# Designing a nanobody against a Chroococcales response regulator receiver protein

The target is a response regulator receiver protein from Chroococcales, or possibly one domain of it.

Target sequence: MAGKRVLVIDDDNGIREIIQVTLEIVAGWEVITASSGKEGIVKAQKEQPDLIILDFMMPELDGKATFKQLQANTQTHHIPTIFLTAREVNHEEEELMSSGITGIIHKPFDPPELVRKIEHFLHW

Starting nanobody, numbered sequentially along the chain: DVQLQESGGGLVQAGGSLRLSCAASGSTSSIWARGWWRQAPGKEREFVARIFSDGDTGLADSVKGRFTISIDSAENTLALQMNRLKPEDTAVYYCFALSTPVYWGQGTQVTVSS

Backbone model:
């Protein structure tokens, strides 16, 4: 009965809370949160989640830089990562997909779409 | 605001069936998911089943094939049909309605005896 463990890295308290409540309540997954890229990297290594949901735009260490560090670390490079992005960034989207991310979810999102897209991307 | 009222709990022998209901009232047009969680004595709460407003369903692995979730939108009533019940299904079952925020019912006891 073990559910999935999902790490959500987003500096916006409201978005982080909405994602956590949605995934925990609607899918029964365990959610771990981080409010910064640095905190997220530490928790990804420590907690070994089944999925990282990573906000693209964050202060100091943004999502792209955070992902590069996760990829460079042998203890976390295997963990699937989905970006959250606020806008259509079609050119950058192609670069991100070729960089090894598992998927992209655009904000704003309807909560059911969040769950369905994760299930689709991860085959869960 | 949304108010949820569970019903249908009770005592049933292993192998039996039970149907839980959860009536929703209040501002229900903003609900995009409904479902059930349960908590057995001394255990953490666990997800049982959900249904999205478009009818898409999801169930925990432990109940797949035995439980069915449905909603009667005309009556604004969520149902959980529980078949082939086992003693490990014994728990308090809580319905939820997810909007912003999450609303919970008060729970209904289900006891499955061997």
């Amino acid at each position: 009965m073990a559910g999935k463990r999902v790490l959500v890295i987003d500096d916006d308290n409201g978005i982080r809370e909405i994602i956590q409540v949605t995934l925990e309540i609607v899918a029964g997954w365990e959610v771990i949160t981080a409010s910064s890229g640095k905190e997220g990297i530490v928790k990804a290594q420590k907690e070994q989640p089944d999925l990282i949901i990573l906000d693209f735009m964050m202060p100091e260490l943004d999502g792209k830089a955070t992902f590069k560090q996760l990829q460079a670390n042998t203890q976390t490079h295997h963990i699937p990562t989905i970006f959250l992005t606020a806008r259509e960034v079609n050119h950058e989207e192609e670069e991100l997909m070729s960089s090894g991310i598992t998927g992209i979810i655009h904000k704003p999102f309807d909560p059911p779409e969040l769950v369905r897209k994760i299930e689709h991307f991860l085959h869960w | 605001d949304v108010q949820l009222q569970e019903s249908g709990g009770g005592l049933v022998q292993a192998g039996g069936s039970l149907r839980l209901s959860c009536a929703a009232s209040g501002s229900t047009s903003s609900i995009w998911a409904r479902g059930w969680w349960r908590q057995a004595p001394g255990k953490e709460r666990e997800f049982v089943a959900r249904i999205f407003s478009d009818g898409d369903t999801g169930l925990a692995d432990s109940v797949k094939g035995r439980f069915t979730i449905s909603i009667d939108s005309a009556e604004n009533t969520l149902a959980l049909q529980m078949n082939r019940l086992k003693p490990e299904d014994t728990a308090v079952y809580y319905c939820f309605a997810l909007s912003t925020p999450v609303y919970w019912g008060q729970g209904t006891q289900v006891t499955v005896s061997s």

Every structure here is computed, and every verdict on binding comes from a prediction rather than a measurement.

## R50N

The binder's R50, in CDR2, rests against the target's V26 and forms a salt bridge with its E119. Can a short, neutral asparagine do the same job?

The swap is predicted to be very harmful, and the starting design stays. The candidate finds no reliable placement on the target, probably because asparagine lacks arginine's reach and broad, charged tip.

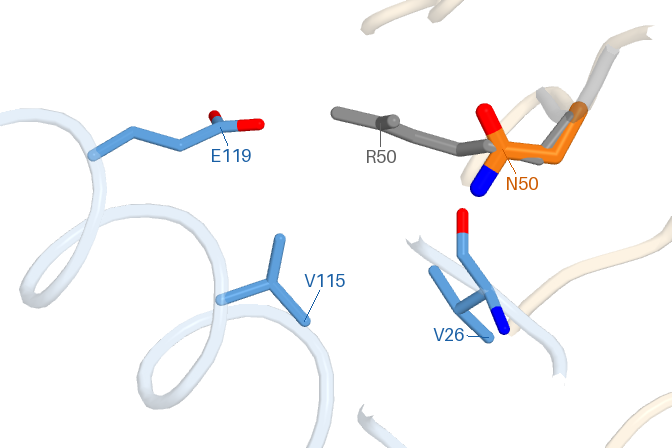
R50N laid onto the earlier pose near the target's V26, V115 and E119, with the old side chain gray, the new one orange and target residues blue. Throughout, dashed lines are the polar contacts of just the one model drawn; the text follows the consensus of the predictions, so the two can differ.

## F96D

In CDR3, the binder's F96 lies against the target's I25 and V26. What happens when aspartate replaces the ring?

This is also predicted to be very harmful, leaving the binding position uncertain. A small, charged group is likely a poor substitute for a broad nonpolar surface beside these hydrophobic residues.

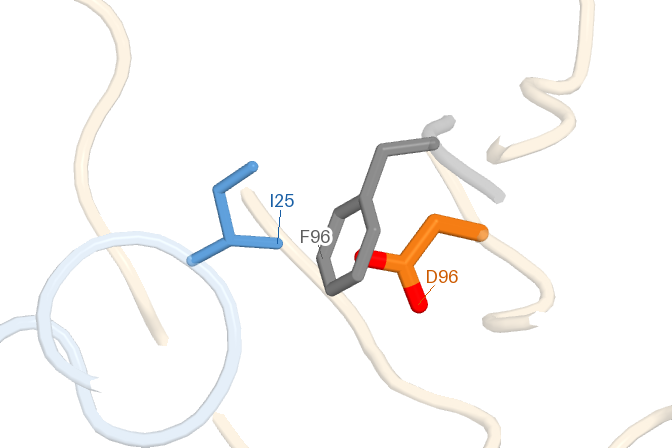
F96D beside the target's I25.

## D54W

The binder's D54, in CDR2, makes a salt bridge with the target's R116. Is a large tryptophan worth more than that charge pair?

The trade is predicted to be harmful. W54 finds no lasting partner and the binder shifts. Its F47 and R50 move onto the target's I25, while F47 leaves the target's V26 and A27 and the binder's W37 loses its hydrogen bond to the I25 backbone. The salt bridge may help hold the binder in register.

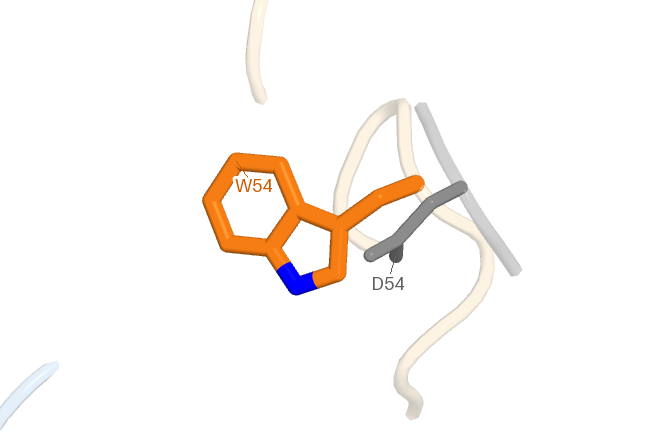
D54W, with the old binder laid onto the new pose and no target residue close enough to draw.

## R50S and L98I

This candidate puts serine in place of the binder's R50, the partner of the target's V26 and E119. It also puts isoleucine at CDR3's L98, which only grazes the target's V21, T22 and V26. How does the pair fare?

Together they are predicted to be very harmful, with no dependable fit to the target. Given R50N, losing the arginine is the likelier cause, but the effect of I98 cannot be separated.

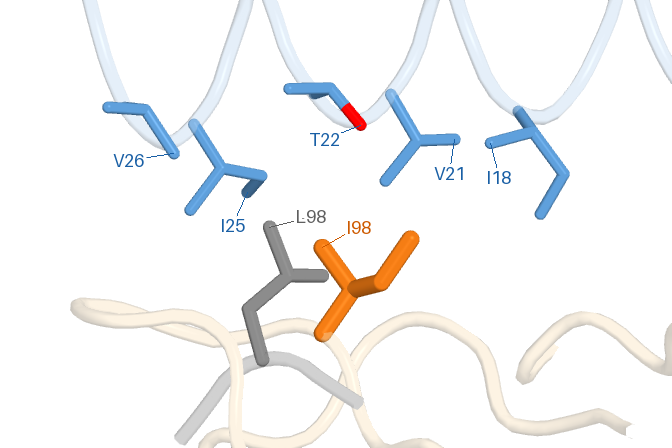
L98I near the target's I18, V21, T22, I25 and V26.

## W32L and F52S

The binder's W32, in CDR1, touches the target's T22, V26, P111 and P112. Its F52, in CDR2, touches the target's V26, P112, V115 and R116. Will leucine and serine suffice?

The prediction is that the pair is very harmful, and no convincing complex emerges. Aromatic rings fit well against prolines and valines, so shrinking both probably strips away much of the nonpolar contact. Either swap could be responsible.

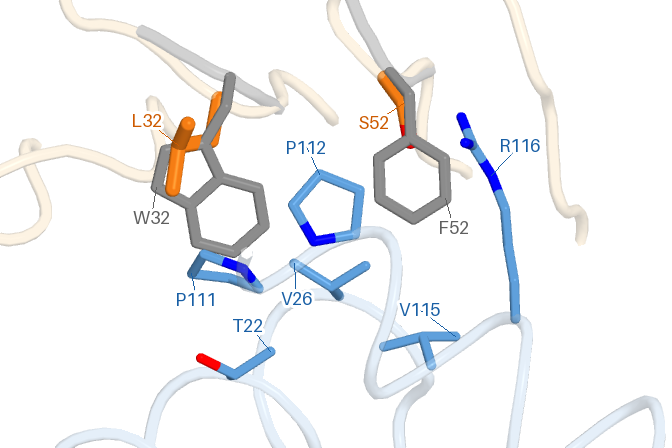
W32L and F52S laid onto the earlier pose near the target's T22, V26, P111, P112, V115 and R116.

## D56Y

Like its neighbor D54, the binder's D56 in CDR2 forms a salt bridge with the target's R116. What does tyrosine do in its place?

It is predicted to be helpful, and this candidate becomes the best design so far. Y56 lies against R116 and hydrogen bonds to the target's E119. The binder's R50 gains a hydrogen bond to the target's V26 backbone, although F52 loses touch with R116. With D54 still supplying a negative charge, a ring that engages both R116 and E119 seems more useful than a second acid.

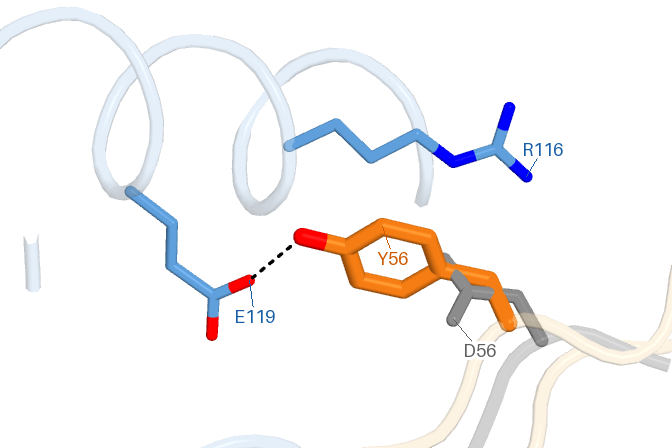
D56Y with the target's R116 and E119.

## L98E

In the design carrying Y56, the binder's L98 just brushes the target's I25 and V26. Can so lightly engaged a position take glutamate?

The swap is predicted to be harmful and is dropped. E98 and the binder's A33 both reach the target's V26, while the binder's F47 loses it. The likely cost is placing a charge against a nonpolar surface that cannot compensate for displaced water.

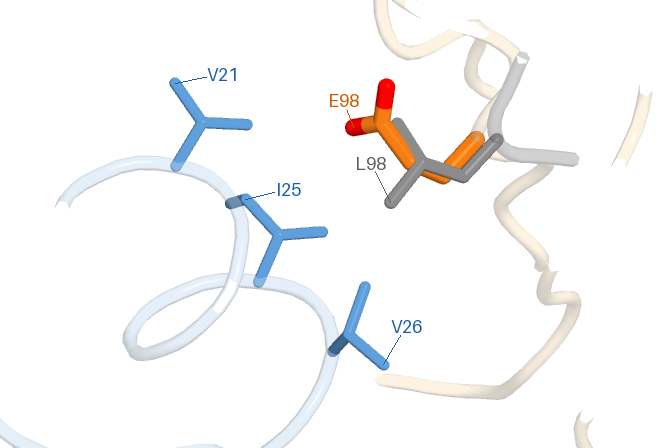
L98E near the target's V21, I25 and V26.

## L59F

The binder's L59, in CDR2, has no persistent contact with the target. Does changing it to phenylalanine matter?

It is predicted to be helpful, so F59 joins Y56 in the best design so far. F59 makes no persistent contact either, and the contacts do not explain the gain.

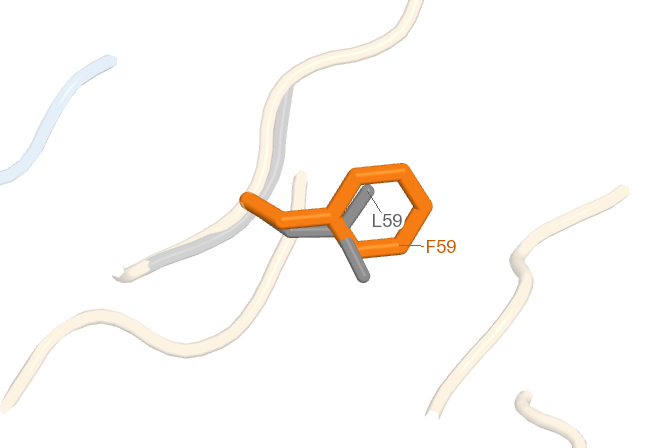
L59F, with no target residue close enough to draw.

## F96M

The binder's F96 still sits against the target's I25 and V26. Is methionine, hydrophobic but flexible, an adequate stand-in?

The change is predicted to be very harmful. M96 keeps I25 but not V26. Elsewhere, the binder's W37 picks up the target's E24, and its W32 loses the target's T22. Being nonpolar is apparently not enough here, and phenylalanine's flat, rigid shape may matter.

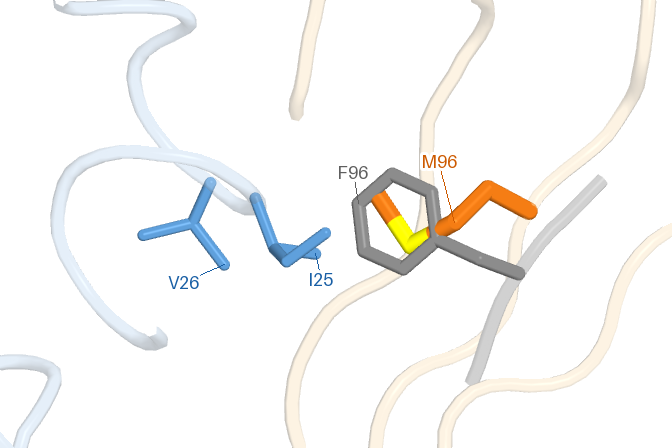
F96M beside the target's I25 and V26.

## R50N with Y56 and F59 in place

The binder's R50 now hydrogen bonds to the target's V26 backbone, besides touching V26 and pairing with E119. With Y56 also reaching E119, can asparagine take over?

Once more the swap is predicted to be very harmful, and the binder has no well-defined seat. Y56 seems to complement the arginine without being able to replace it.

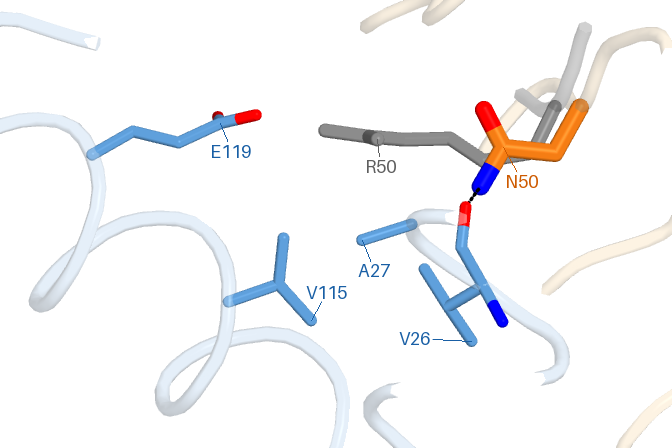
R50N near the target's V26, A27, V115 and E119.

## Y56R and L98G

The binder's Y56 engages the target's R116 and E119, and its L98 now rests on the target's I25. What do arginine at 56 and glycine at 98 bring?

This combination is predicted to be very harmful and yields no trustworthy placement. R56 could be repelled by R116, and G98 removes a nonpolar side chain while loosening the loop. Their shares of the loss are unknown.

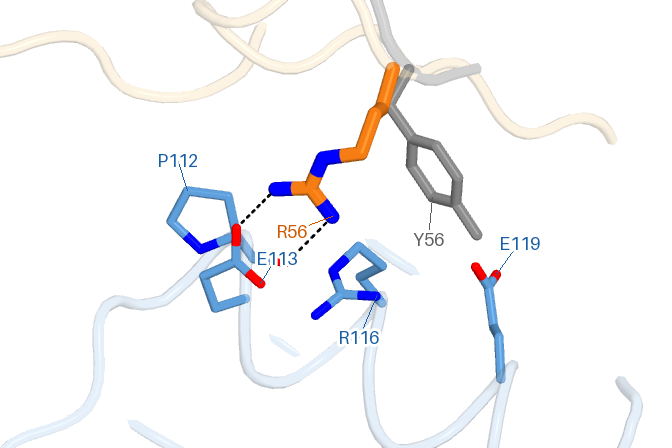
Y56R near the target's P112, E113, R116 and E119.

## Y56D and T100N

Here the binder's Y56, partner of the target's R116 and E119, returns to aspartate. CDR3's T100, which makes no regular target contact, becomes asparagine. What is the net effect?

The two are predicted to be harmful together. D56 restores the salt bridge to R116 but gives up the bond to E119, and N100 remains unengaged. Losing tyrosine is the plausible cause, though this candidate alone cannot establish it.

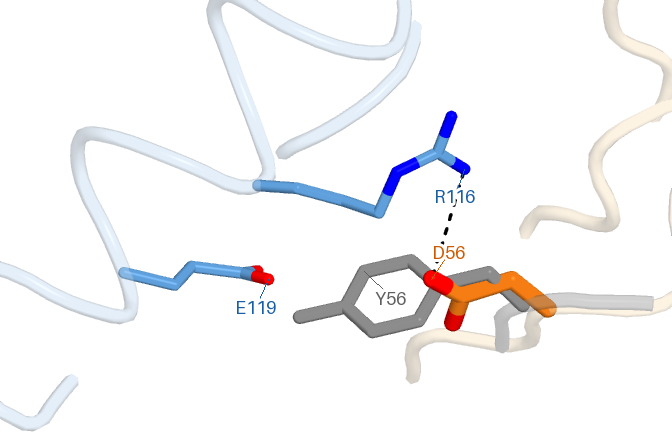
Y56D with the target's R116 and E119.

## F96Y

Tyrosine keeps the ring with which the binder's F96 meets the target's I25 and V26, adding only a hydroxyl. How does that addition fare?

Small as it is, it is predicted to be very harmful. Y96 touches I25 and hydrogen bonds to its backbone, but loses V26. The binder's W37 also loses the target's G28, and L98 loses I25, while F52 regains the target's R116. The hydroxyl may disturb a close nonpolar fit by more than its new bond repays.

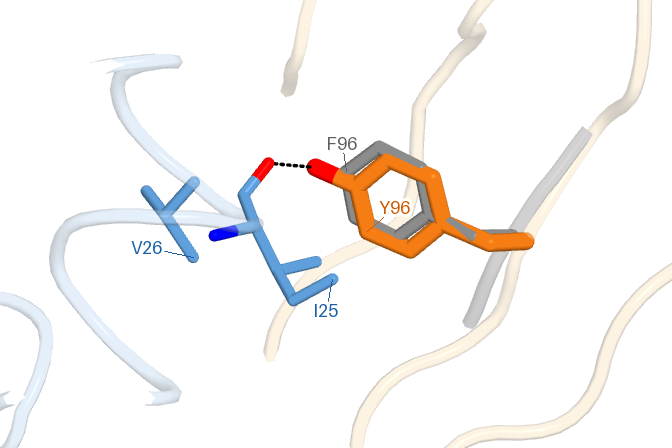
F96Y beside the target's I25 and V26.

## R50K

The binder's R50 contacts the target's V26, bonds to its backbone and pairs with E119. Is lysine, also long and positive, equivalent?

Even this swap is predicted to be very harmful. K50 keeps the V26 contact and the salt bridge, but not the backbone hydrogen bond. The binder's L98 leaves the target's I25, and its F52 gains the target's R116. Charge alone appears insufficient: arginine's flat guanidinium group can serve several partners at once more readily than lysine's single amine.

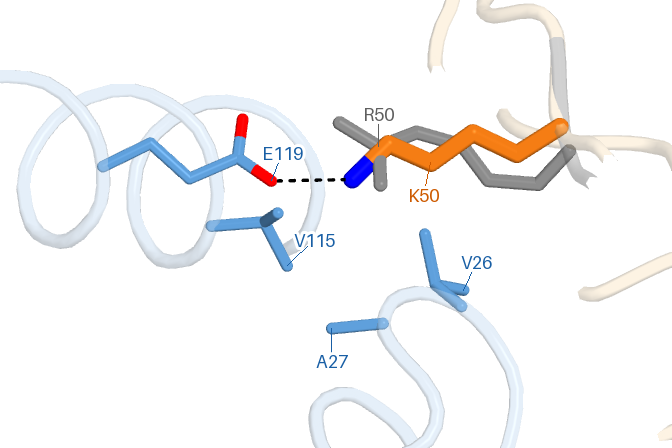
R50K near the target's V26, A27, V115 and E119.

## D54Q and Y56G

The binder's D54 pairs with the target's R116, while Y56 leans on R116 and bonds to the target's E119. What follows when they become glutamine and glycine?

The double swap is predicted to be very harmful. Neither new residue holds on to the target, and the binder adopts a different pose. CDR2 has probably lost much of its grip on that helix, though neither swap can be singled out.

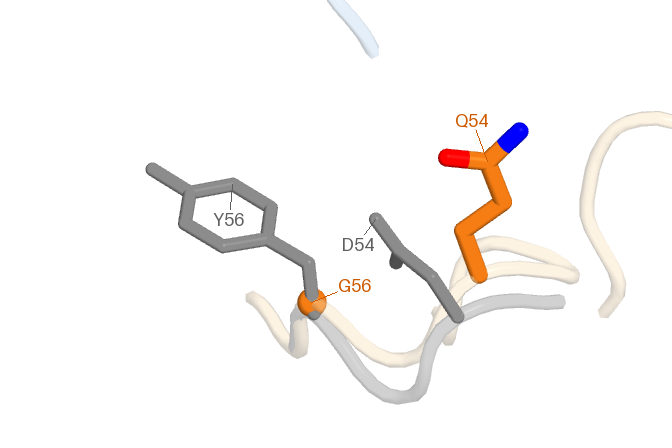
D54Q and Y56G, with the old binder laid onto the new pose and no target residue close enough to draw.

## Y56D

This time the binder's Y56, with its contacts to the target's R116 and E119, reverts to aspartate while T100 stays. What does the reversal do alone?

On its own it is predicted to be very harmful. D56 pairs with R116, and the binder's F52 touches R116 again, but W32 loses the target's V26 and L98 loses its I25. This supports tyrosine's value at 56. The loss was milder alongside T100N, a difference the contacts at 100 leave unexplained.

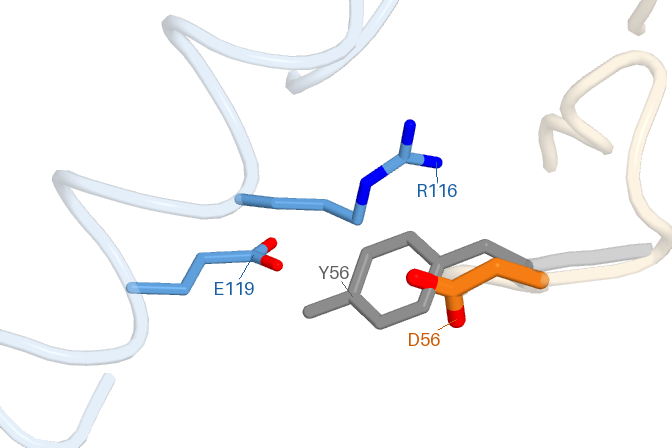
Y56D alongside the target's R116 and E119.

## D54N

Asparagine is nearly the same shape as the binder's D54, the salt bridge partner of the target's R116, but carries no charge. Is shape enough?

The swap is predicted to be very harmful, and the candidate's placement becomes unreliable. Taken with D54W, this suggests that the negative charge is what position 54 contributes.

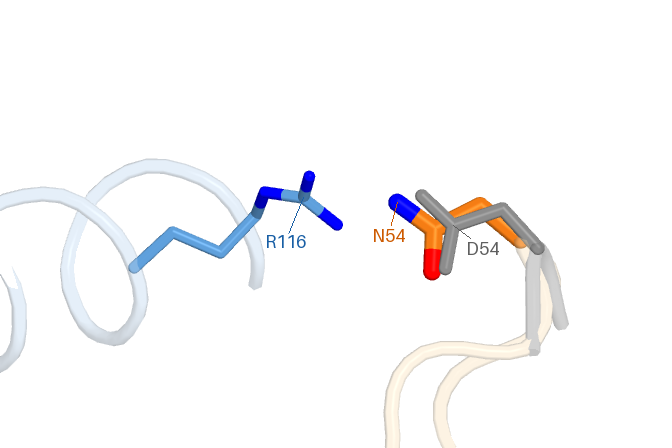
D54N laid onto the earlier pose near the target's R116.

## F52Y and L98F

The binder's F52 rests against the target's V26, P112 and V115, while its L98 touches the target's I25. What do tyrosine at 52 and phenylalanine at 98 achieve?

The pair is predicted to be helpful, and both swaps are kept. Y52 holds V26 and P112, trades V115 for R116, and hydrogen bonds to the P112 backbone. F98 spreads across the target's V21, T22, I25, V26 and P112, while the binder's F96 gives up V26. The added hydrogen bond and the fuller nonpolar coverage could each explain the gain, and neither swap was tried alone.

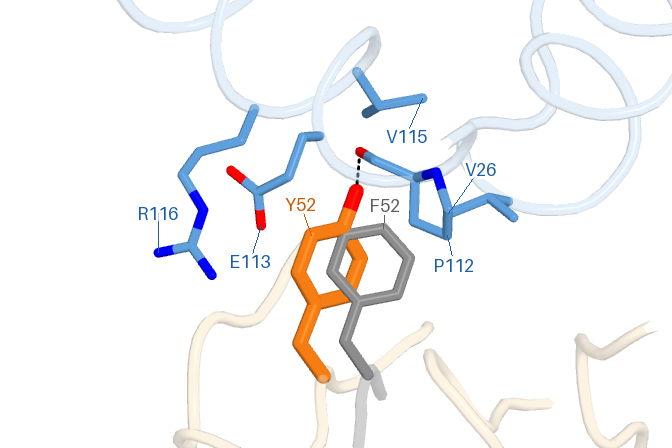
F52Y with the target's V26, P112, E113, V115 and R116.

## The resulting design

The best design overall carries F52Y, D56Y, L59F and L98F. It is predicted to bind far better than the starting nanobody, with a confidently modelled interface.

Final sequence: DVQLQESGGGLVQAGGSLRLSCAASGSTSSIWARGWWRQAPGKEREFVARIYSDGYTGFADSVKGRFTISIDSAENTLALQMNRLKPEDTAVYYCFAFSTPVYWGQGTQVTVSS

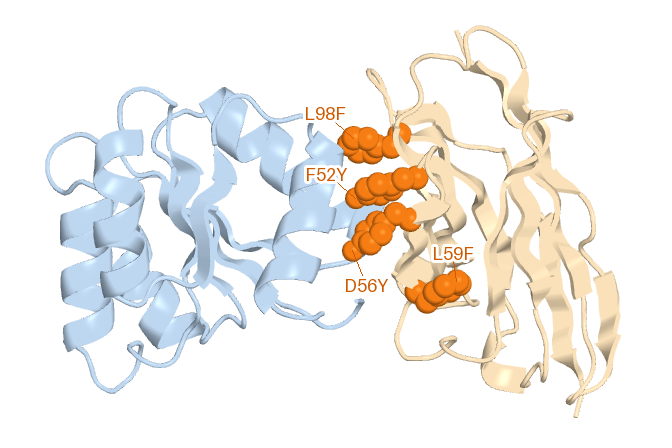
The whole final complex, with the target pale blue, the binder pale orange and side chains that differ from the start as orange spheres.

## What this target wants from a binder

The predictions favor aromatic cover for the largely nonpolar patch around the target's I25, V26, P111 and P112. The binder supplies it with phenylalanine at 96 and, on the evidence of paired swaps, large rings at 32, 52 and 98. Framework residues W37, F47 and W104 also line the stretch from the target's E24 to G28, but were never varied.

Beside that patch, the target's R116 and E119 favor specific partners on the binder: arginine at 50 for E119 and the V26 backbone, aspartate at 54 for R116, and tyrosine at 56 for both charged residues. Phenylalanine at 59 is favored too, for no evident reason.

The predictions argue against acids at binder positions 96 and 98, a second aspartate at 56, and shrinking the rings at 32 and 52 together. They also warn against assuming that similar side chains are interchangeable, since R50K, D54N and F96Y each carry a large predicted cost.